# Shaping a minibinder interface with Rhizobium UspA

The target is the universal stress protein UspA from Rhizobium. Its site combines helical surfaces, part of a strand and loops rich in glycine and serine. The binder is a 73-residue minibinder. All structures and outcomes here are computed predictions, not assay measurements.

Target sequence: MYNTVVCAIGRGSRERTQQLITAASMLVAPNGKLHLVHVLDGLASSSAFPDEWDMGVIADVEKTLVRALRSTGTSASVHVREGRPSEGVVALLNEVHADLVVIVSHRDDALEHVFGSVLDHVVRNAPCSIHILRTTA

Starting binder: PTKEEVAEEIREVMERIKRAAAKGGLLISPEQVQFIADGVEEFLRSDPSLEELLDLLRVLQKIFGVRSRFYNN

Backbone model:
Amino acid sequence: MYNTVVCAIGRGSRERTQQLITAASMLVAPNGKLHLVHVLDGLASSSAFPDEWDMGVIADVEKTLVRALRSTGTSASVHVREGRPSEGVVALLNEVHADLVVIVSHRDDALEHVFGSVLDHVVRNAPCSIHILRTTA
Amino acid sequence: PTKEEVAEEIREVMERIKRAAAKGGLLISPEQVQFIADGVEEFLRSDPSLEELLDLLRVLQKIFGVRSRFYNN
């Protein structure tokens, strides 16, 4: 059981996100706190992608994560950030003094290489214990 | 790649994103995806440069986690 758990939500289905929230919540101590984090990559400095779209996407993902918490009956703080996912996850761990980060280790999406880089960075740089969820094929 | 090739790939990528959103496969809602899709179509009609088209494609790939014929990262 852990006092401050950060659950790193990747790109993926809403169903998988609910499953991840449920798994992470089981690791939180009775008076512990859960944080969800999703880091949006690629929003910076594109003339073809207006800043208003960035804010809309951020707010929309925040709403989706809040709904996922309600659906699972889970209480948590929601953090949707822009930047490099590898750096953004580690930054939140330090900010909230996390003692556990929950992440998923396997993907079959188009960006598996980039996602593996995020996992590797977190494993090397996390200031806390790491709980790696494995997905079945 | 030509402007026409990249524009067609952007349209194909947007169709895949819309389908994924409709079946709950994304964190981003179908409503927000449709808002973006409408803006993308307006942008394509504005005769953007090849560089702008490639930049848009790159951004869509990063946000939605989709692959394209021109980028694999």

Initially, a binder loop places L27 against target I9, T17, H38, V61 and T64. Binder helix 2 lies along target W53, G56 and D60, while helix 3 meets the target loop spanning D41 to F49. Each round edits the incumbent, the best design so far.

## The helical face

Round 1 changes I to M at position 36 and F to Y at position 64, and predicted affinity decreases. In helix 2, the methionine keeps target W53 but loses F49, while either ring at position 64 only grazes target R11. Binder D55 also loses its hydrogen bond to target S46. Poorer packing may contribute, but the edits cannot be judged separately.

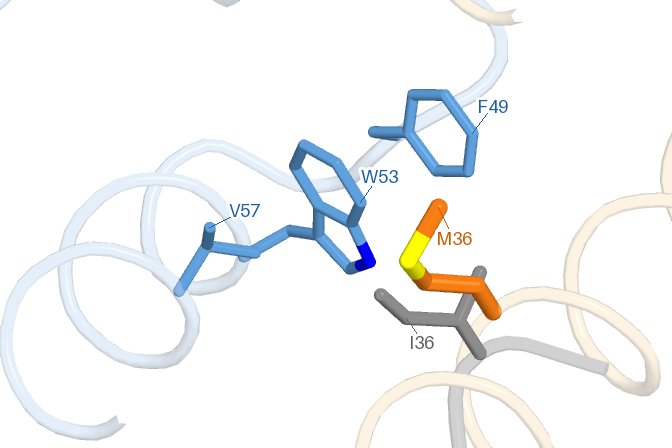
I to M at position 36 near target F49, W53 and V57, with the old side chain gray, the new one orange and target residues blue. The close-ups each come from a single predicted structure, whose polar contacts are dashed; the text goes by what most predictions agree on, which may be fewer bonds.

Round 2 changes I to V at position 63, leaving predicted affinity essentially unchanged. The shorter helix 3 side chain still touches target L43 but no longer reaches F49, a loss apparently tolerated here. The starting design remains the incumbent.

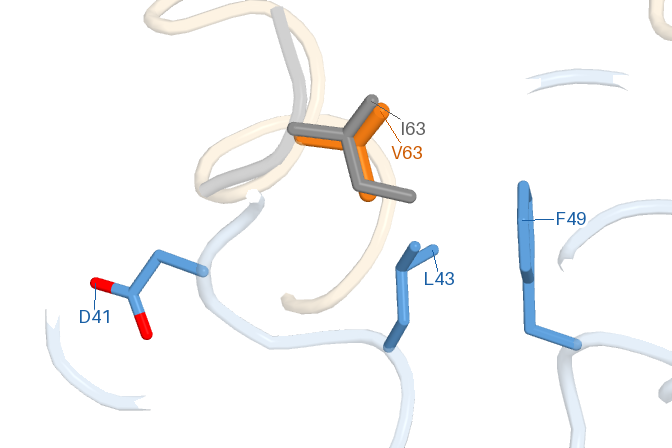
I to V at position 63 near target D41, L43 and F49.

In round 3, K to Y at position 62 and R to S at position 67 together decrease predicted affinity. The tyrosine in helix 3 stays against target D41 but loses G42 and the backbone hydrogen bond to target R11. Loop position 67 has no lasting contact either way, which suggests, without proving, that the cost lies at position 62.

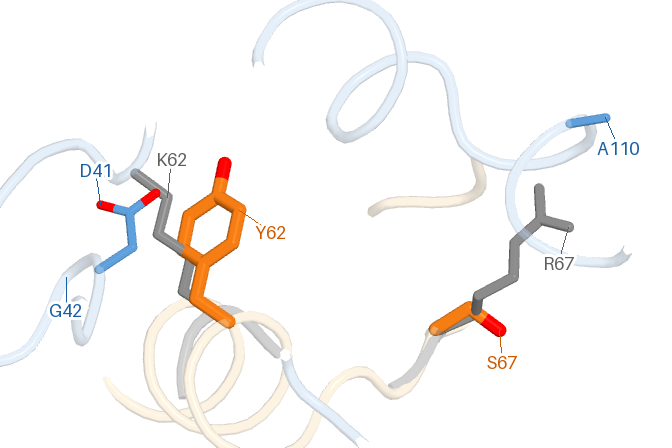
K to Y at position 62 and R to S at position 67, with target D41, G42 and A110.

Round 4 changes Q to M at position 32, and predicted affinity increases. This helix 2 residue retains target G56 and D60 and adds V57, whose nonpolar surface plausibly suits a thioether better than an amide. Binder R67 also forms a salt bridge with target E112. M32 is carried forward.

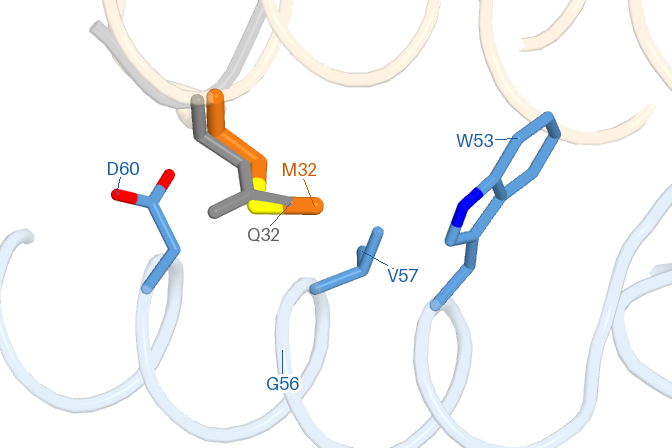
Q to M at position 32 near target W53, G56, V57 and D60.

## The binder loop and neighboring helices

With L to H at position 27 in round 5, predicted affinity decreases sharply. Histidine gains a hydrogen bond to the backbone of target G10 but gives up packing against H38 and T64, and the binder backbone at positions 26 and 27 stops bonding to target R14. A polar ring seems a poor substitute for leucine in this partly hydrophobic pocket.

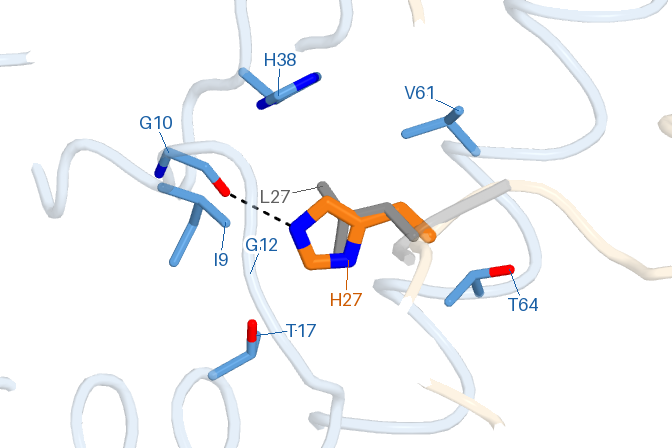
L to H at position 27 among target I9, G10, T17, H38, V61 and T64.

Round 6, I to Y at position 36, decreases predicted affinity. Tyrosine keeps target F49 and W53 and also reaches V57, but binder I63 loses target F49 and binder R67 loses its salt bridge. The larger ring may make room for itself at its neighbors' expense.

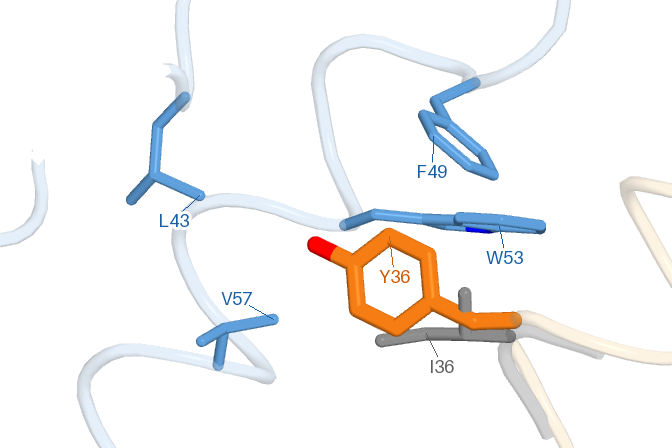
I to Y at position 36 near target L43, F49, W53 and V57.

Round 7 pairs M to L at position 32 with L to R at position 56, giving a large decrease in predicted affinity. Leucine loses target G56, while the arginine in helix 3 contacts target W53 instead of A48. Binder F35 and F43 lose W53 and A48, respectively. A charge among these nonpolar groups may be disruptive, though neither edit is tested alone.

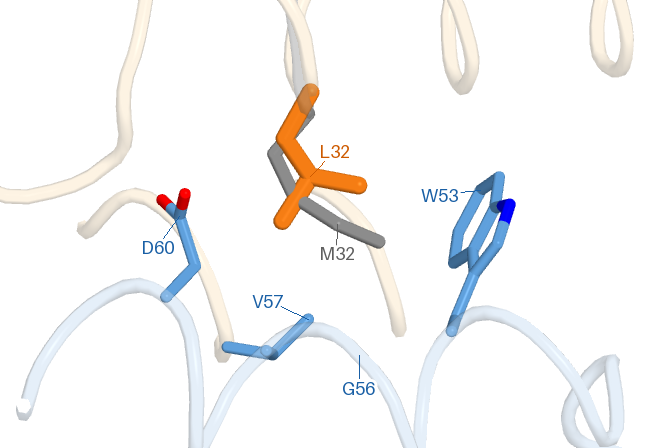
M to L at position 32 near target W53, G56, V57 and D60.

In round 8, L to N at position 27 and K to E at position 62 decrease predicted affinity steeply. Asparagine hydrogen-bonds to target T17 and the G12 backbone but abandons most of leucine's packing. Glutamate brings a negative charge close to target D41. Both an underfilled pocket and charge repulsion are plausible costs.

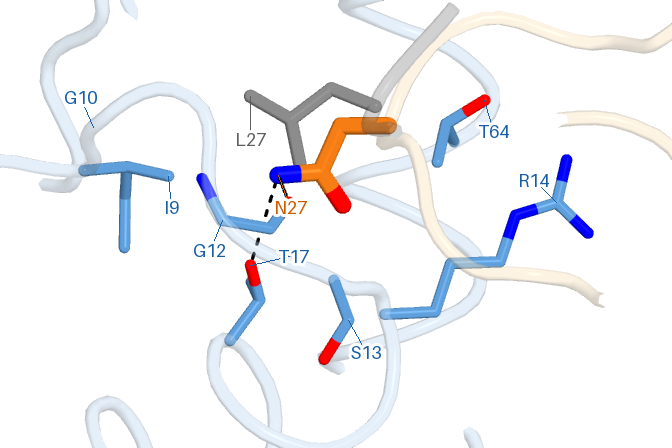
L to N at position 27 among target I9, G12, R14, T17 and T64.

## The target loop from D41 to F49

Round 9 changes V to Q at position 59, and predicted affinity increases. Valine in helix 3 simply rests against target S46 and F49. Glutamine keeps the F49 contact and hydrogen-bonds to S46 and the backbone of target G42 and A44. Its longer, polar side chain appears to satisfy this loop well enough to outweigh the loss of binder R67's salt bridge. Q59 joins the incumbent.

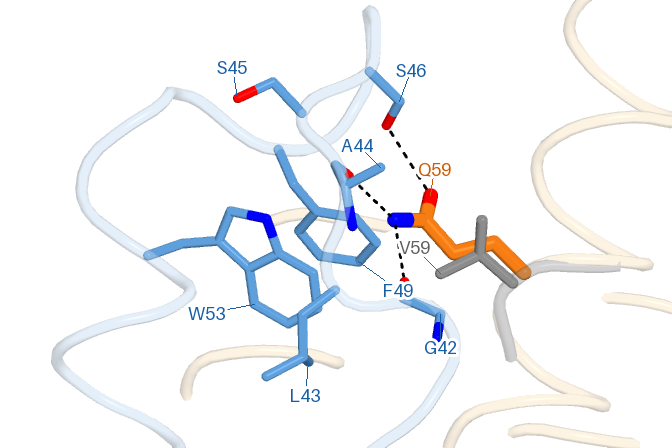
V to Q at position 59 near target G42, A44, S46 and F49.

Round 10 applies I to V at position 63 to this incumbent, and predicted affinity decreases. Isoleucine now touches target G42, L43 and W53, whereas valine keeps only L43. Binder Q59 also trades its bond to target A44 for one to S45. The contrast with round 2 suggests that this edit's cost depends on its neighbors.

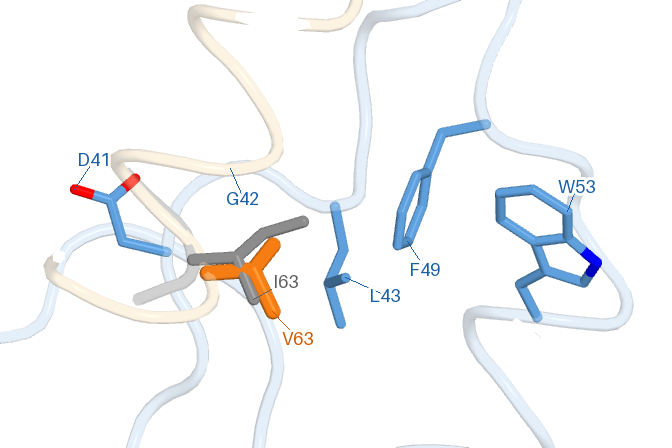
I to V at position 63 near target G42, L43, F49 and W53.

Round 11 combines M to Q at position 32 with Q to T at position 59, and predicted affinity decreases greatly. Position 32 keeps its partners, although it reverts to the residue less favored in round 4. Threonine touches target S46 and F49 but is probably too short to reproduce glutamine's hydrogen bonds.

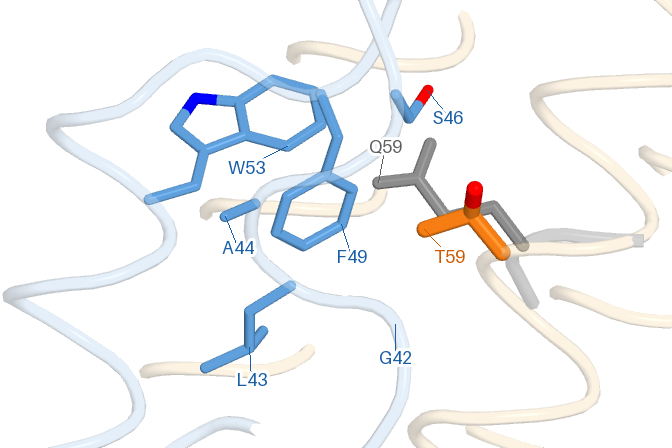
Q to T at position 59 near target G42, A44, S46 and F49.

In round 12, G to I at position 39 and I to V at position 63 increase predicted affinity. Glycine in helix 2 makes no persistent contact, whereas isoleucine reaches target F49. Valine keeps target G42 and L43 but loses W53. Because valine alone is unfavorable on the same incumbent in round 10, the gain likely comes from I39 covering the aromatic ring. Both edits are carried forward.

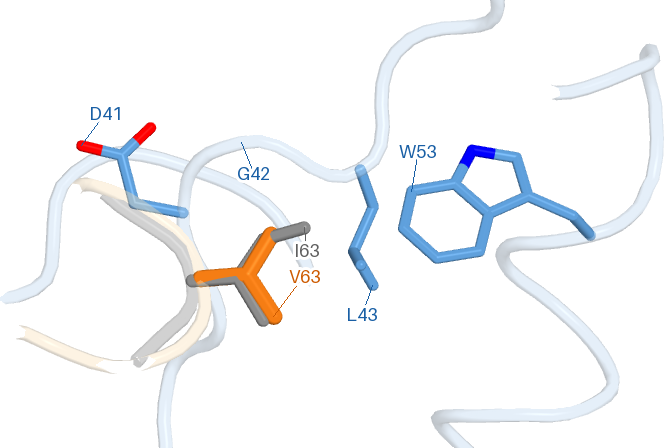
I to V at position 63 near target D41, G42, L43 and W53.

Round 13, V to P at position 40, decreases predicted affinity sharply. Valine only brushes target F49, and proline makes no stable contact. Lacking a backbone amide hydrogen, proline probably distorts helix 2, consistent with binder I36 losing target W53.

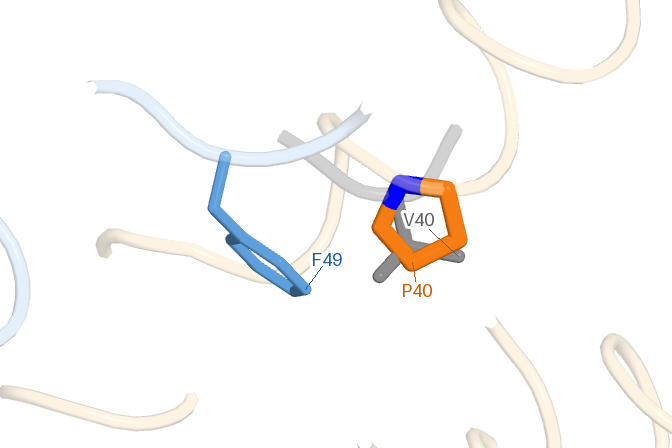
V to P at position 40 beside target F49.

After E to H at position 52 in round 14, predicted affinity holds about steady. This helix 3 residue still lies against target S47 but no longer hydrogen-bonds to it, suggesting that the bond contributes little. The incumbent keeps E52.

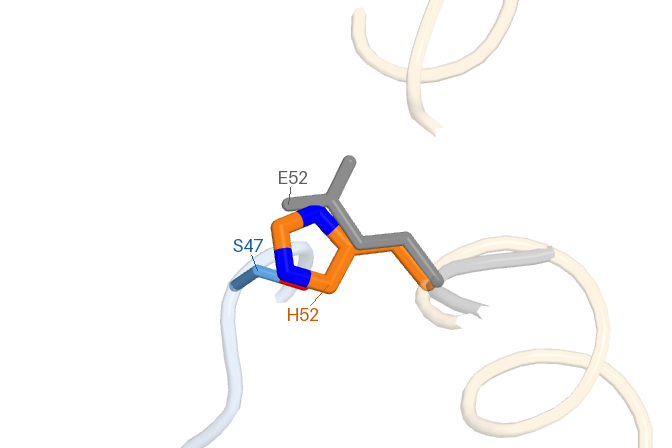
E to H at position 52 beside target S47.

Round 15 changes Q to L at position 59, and predicted affinity decreases. Leucine contacts target F49 and W53, but its side chain cannot hydrogen-bond to G42, A44 or S46. Binder I36 also loses target W53. Nonpolar packing apparently does not replace what the amide provides.

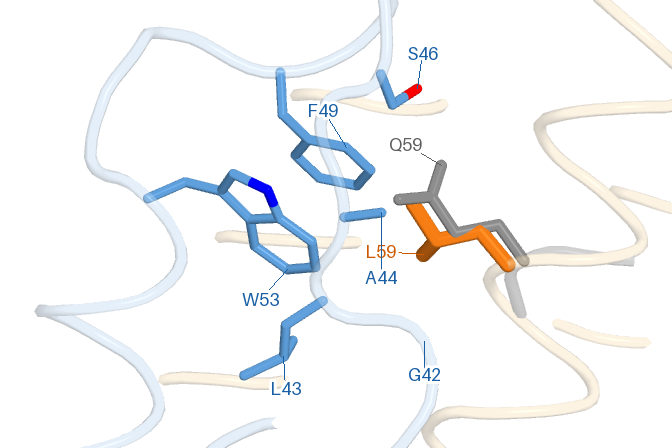
Q to L at position 59 near target G42, A44, S46, F49 and W53.

## Around target R11 and the adjoining surfaces

In round 16, L to E at position 26 and L to Y at position 27 decrease predicted affinity. Position 26 remains at the fringe, near target R14. Tyrosine extends to target G10, R11 and L65 and hydrogen-bonds to T17 and the G10 backbone. These richer contacts do not explain the result, and either edit could be responsible.

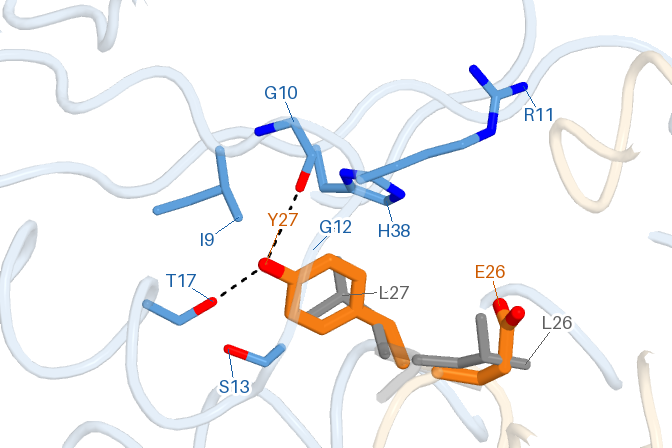
L to Y at position 27 and L to E at position 26, with target I9, G10, R11, T17 and H38.

Round 17 changes F to V at position 64, producing a large decrease in predicted affinity. Only a glancing contact with target R11 disappears directly, but binder L27 loses target T17, binder I28 loses target V57, and binder Q59 loses its bond to target G42. The ring may support the binder's own fold, keeping these residues in place.

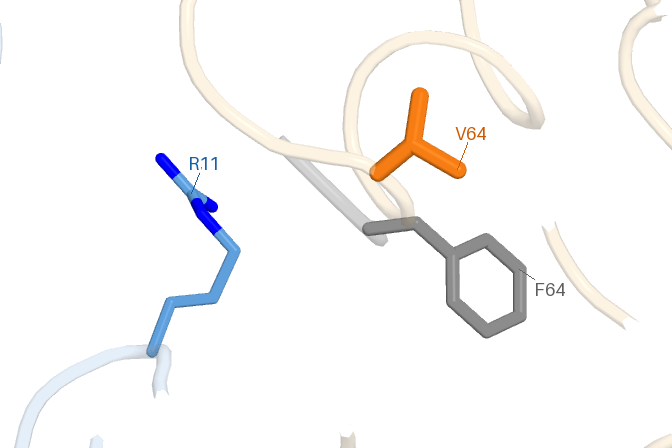
F to V at position 64 beside target R11.

With I to V at position 28 and Q to E at position 59 in round 18, predicted affinity decreases steeply. The shortened loop residue only skims target V57. Glutamate keeps the bond to the target A44 backbone but loses those to G42 and S46, perhaps because a carboxylate cannot donate hydrogen bonds. The share of each edit is unresolved.

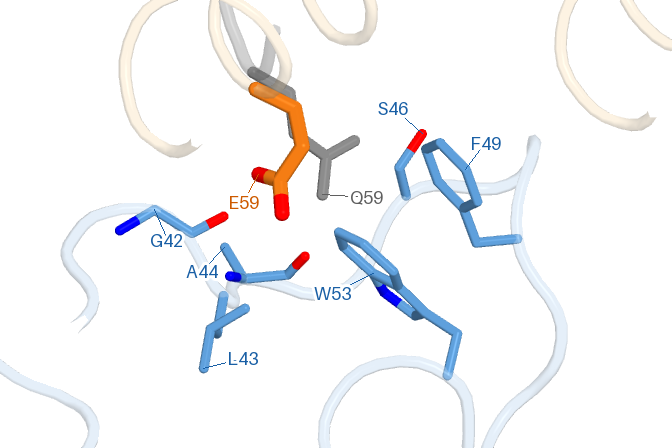
Q to E at position 59 near target G42, A44, S46 and W53.

Round 19 changes K to G at position 62, and predicted affinity decreases. The backbone bond to target R11 survives, but packing against target D41 and G42 disappears. The lysine side chain therefore seems useful in itself, and glycine may also loosen helix 3.

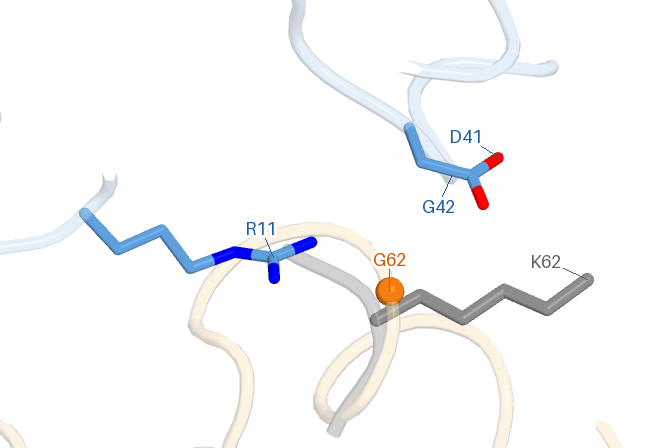
K to G at position 62 near target R11, D41 and G42.

## The assembled interface

The best design is the incumbent from round 12, with predicted affinity far above that of the start and a confidently modelled interface. It carries Q to M at position 32, G to I at position 39, V to Q at position 59 and I to V at position 63.

Final binder: PTKEEVAEEIREVMERIKRAAAKGGLLISPEMVQFIADIVEEFLRSDPSLEELLDLLRQLQKVFGVRSRFYNN

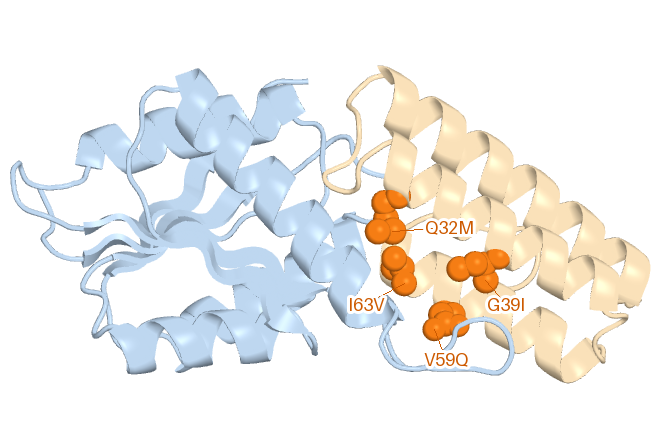
The final complex, with the target pale blue, the binder pale orange and side chains that differ from the start as orange spheres.

Against this target, the predictions favor nonpolar side chains of fitting size in the binder's loop and helix 2. Leucine at position 27 occupies the pocket by target I9 and V61, binder I28 and M32 cover target V57, and isoleucines at positions 36 and 39 meet the aromatic patch of target F49 and W53. On helix 3, they favor glutamine at position 59, which can both donate and accept hydrogen bonds along the target loop, and lysine at position 62 beside target D41. Position 63 suits a branched nonpolar residue against target L43, with no evidence that valine itself is an advantage.

The predictions disfavor proline at position 40, glycine at position 62 and replacing the ring of binder F64 with valine, despite its slight target contact. Polar replacements at position 27 also fare poorly, even when they add hydrogen bonds. Arginine at position 56 and glutamate at position 59 or 62 appear unfavorable, although that evidence comes only from paired edits.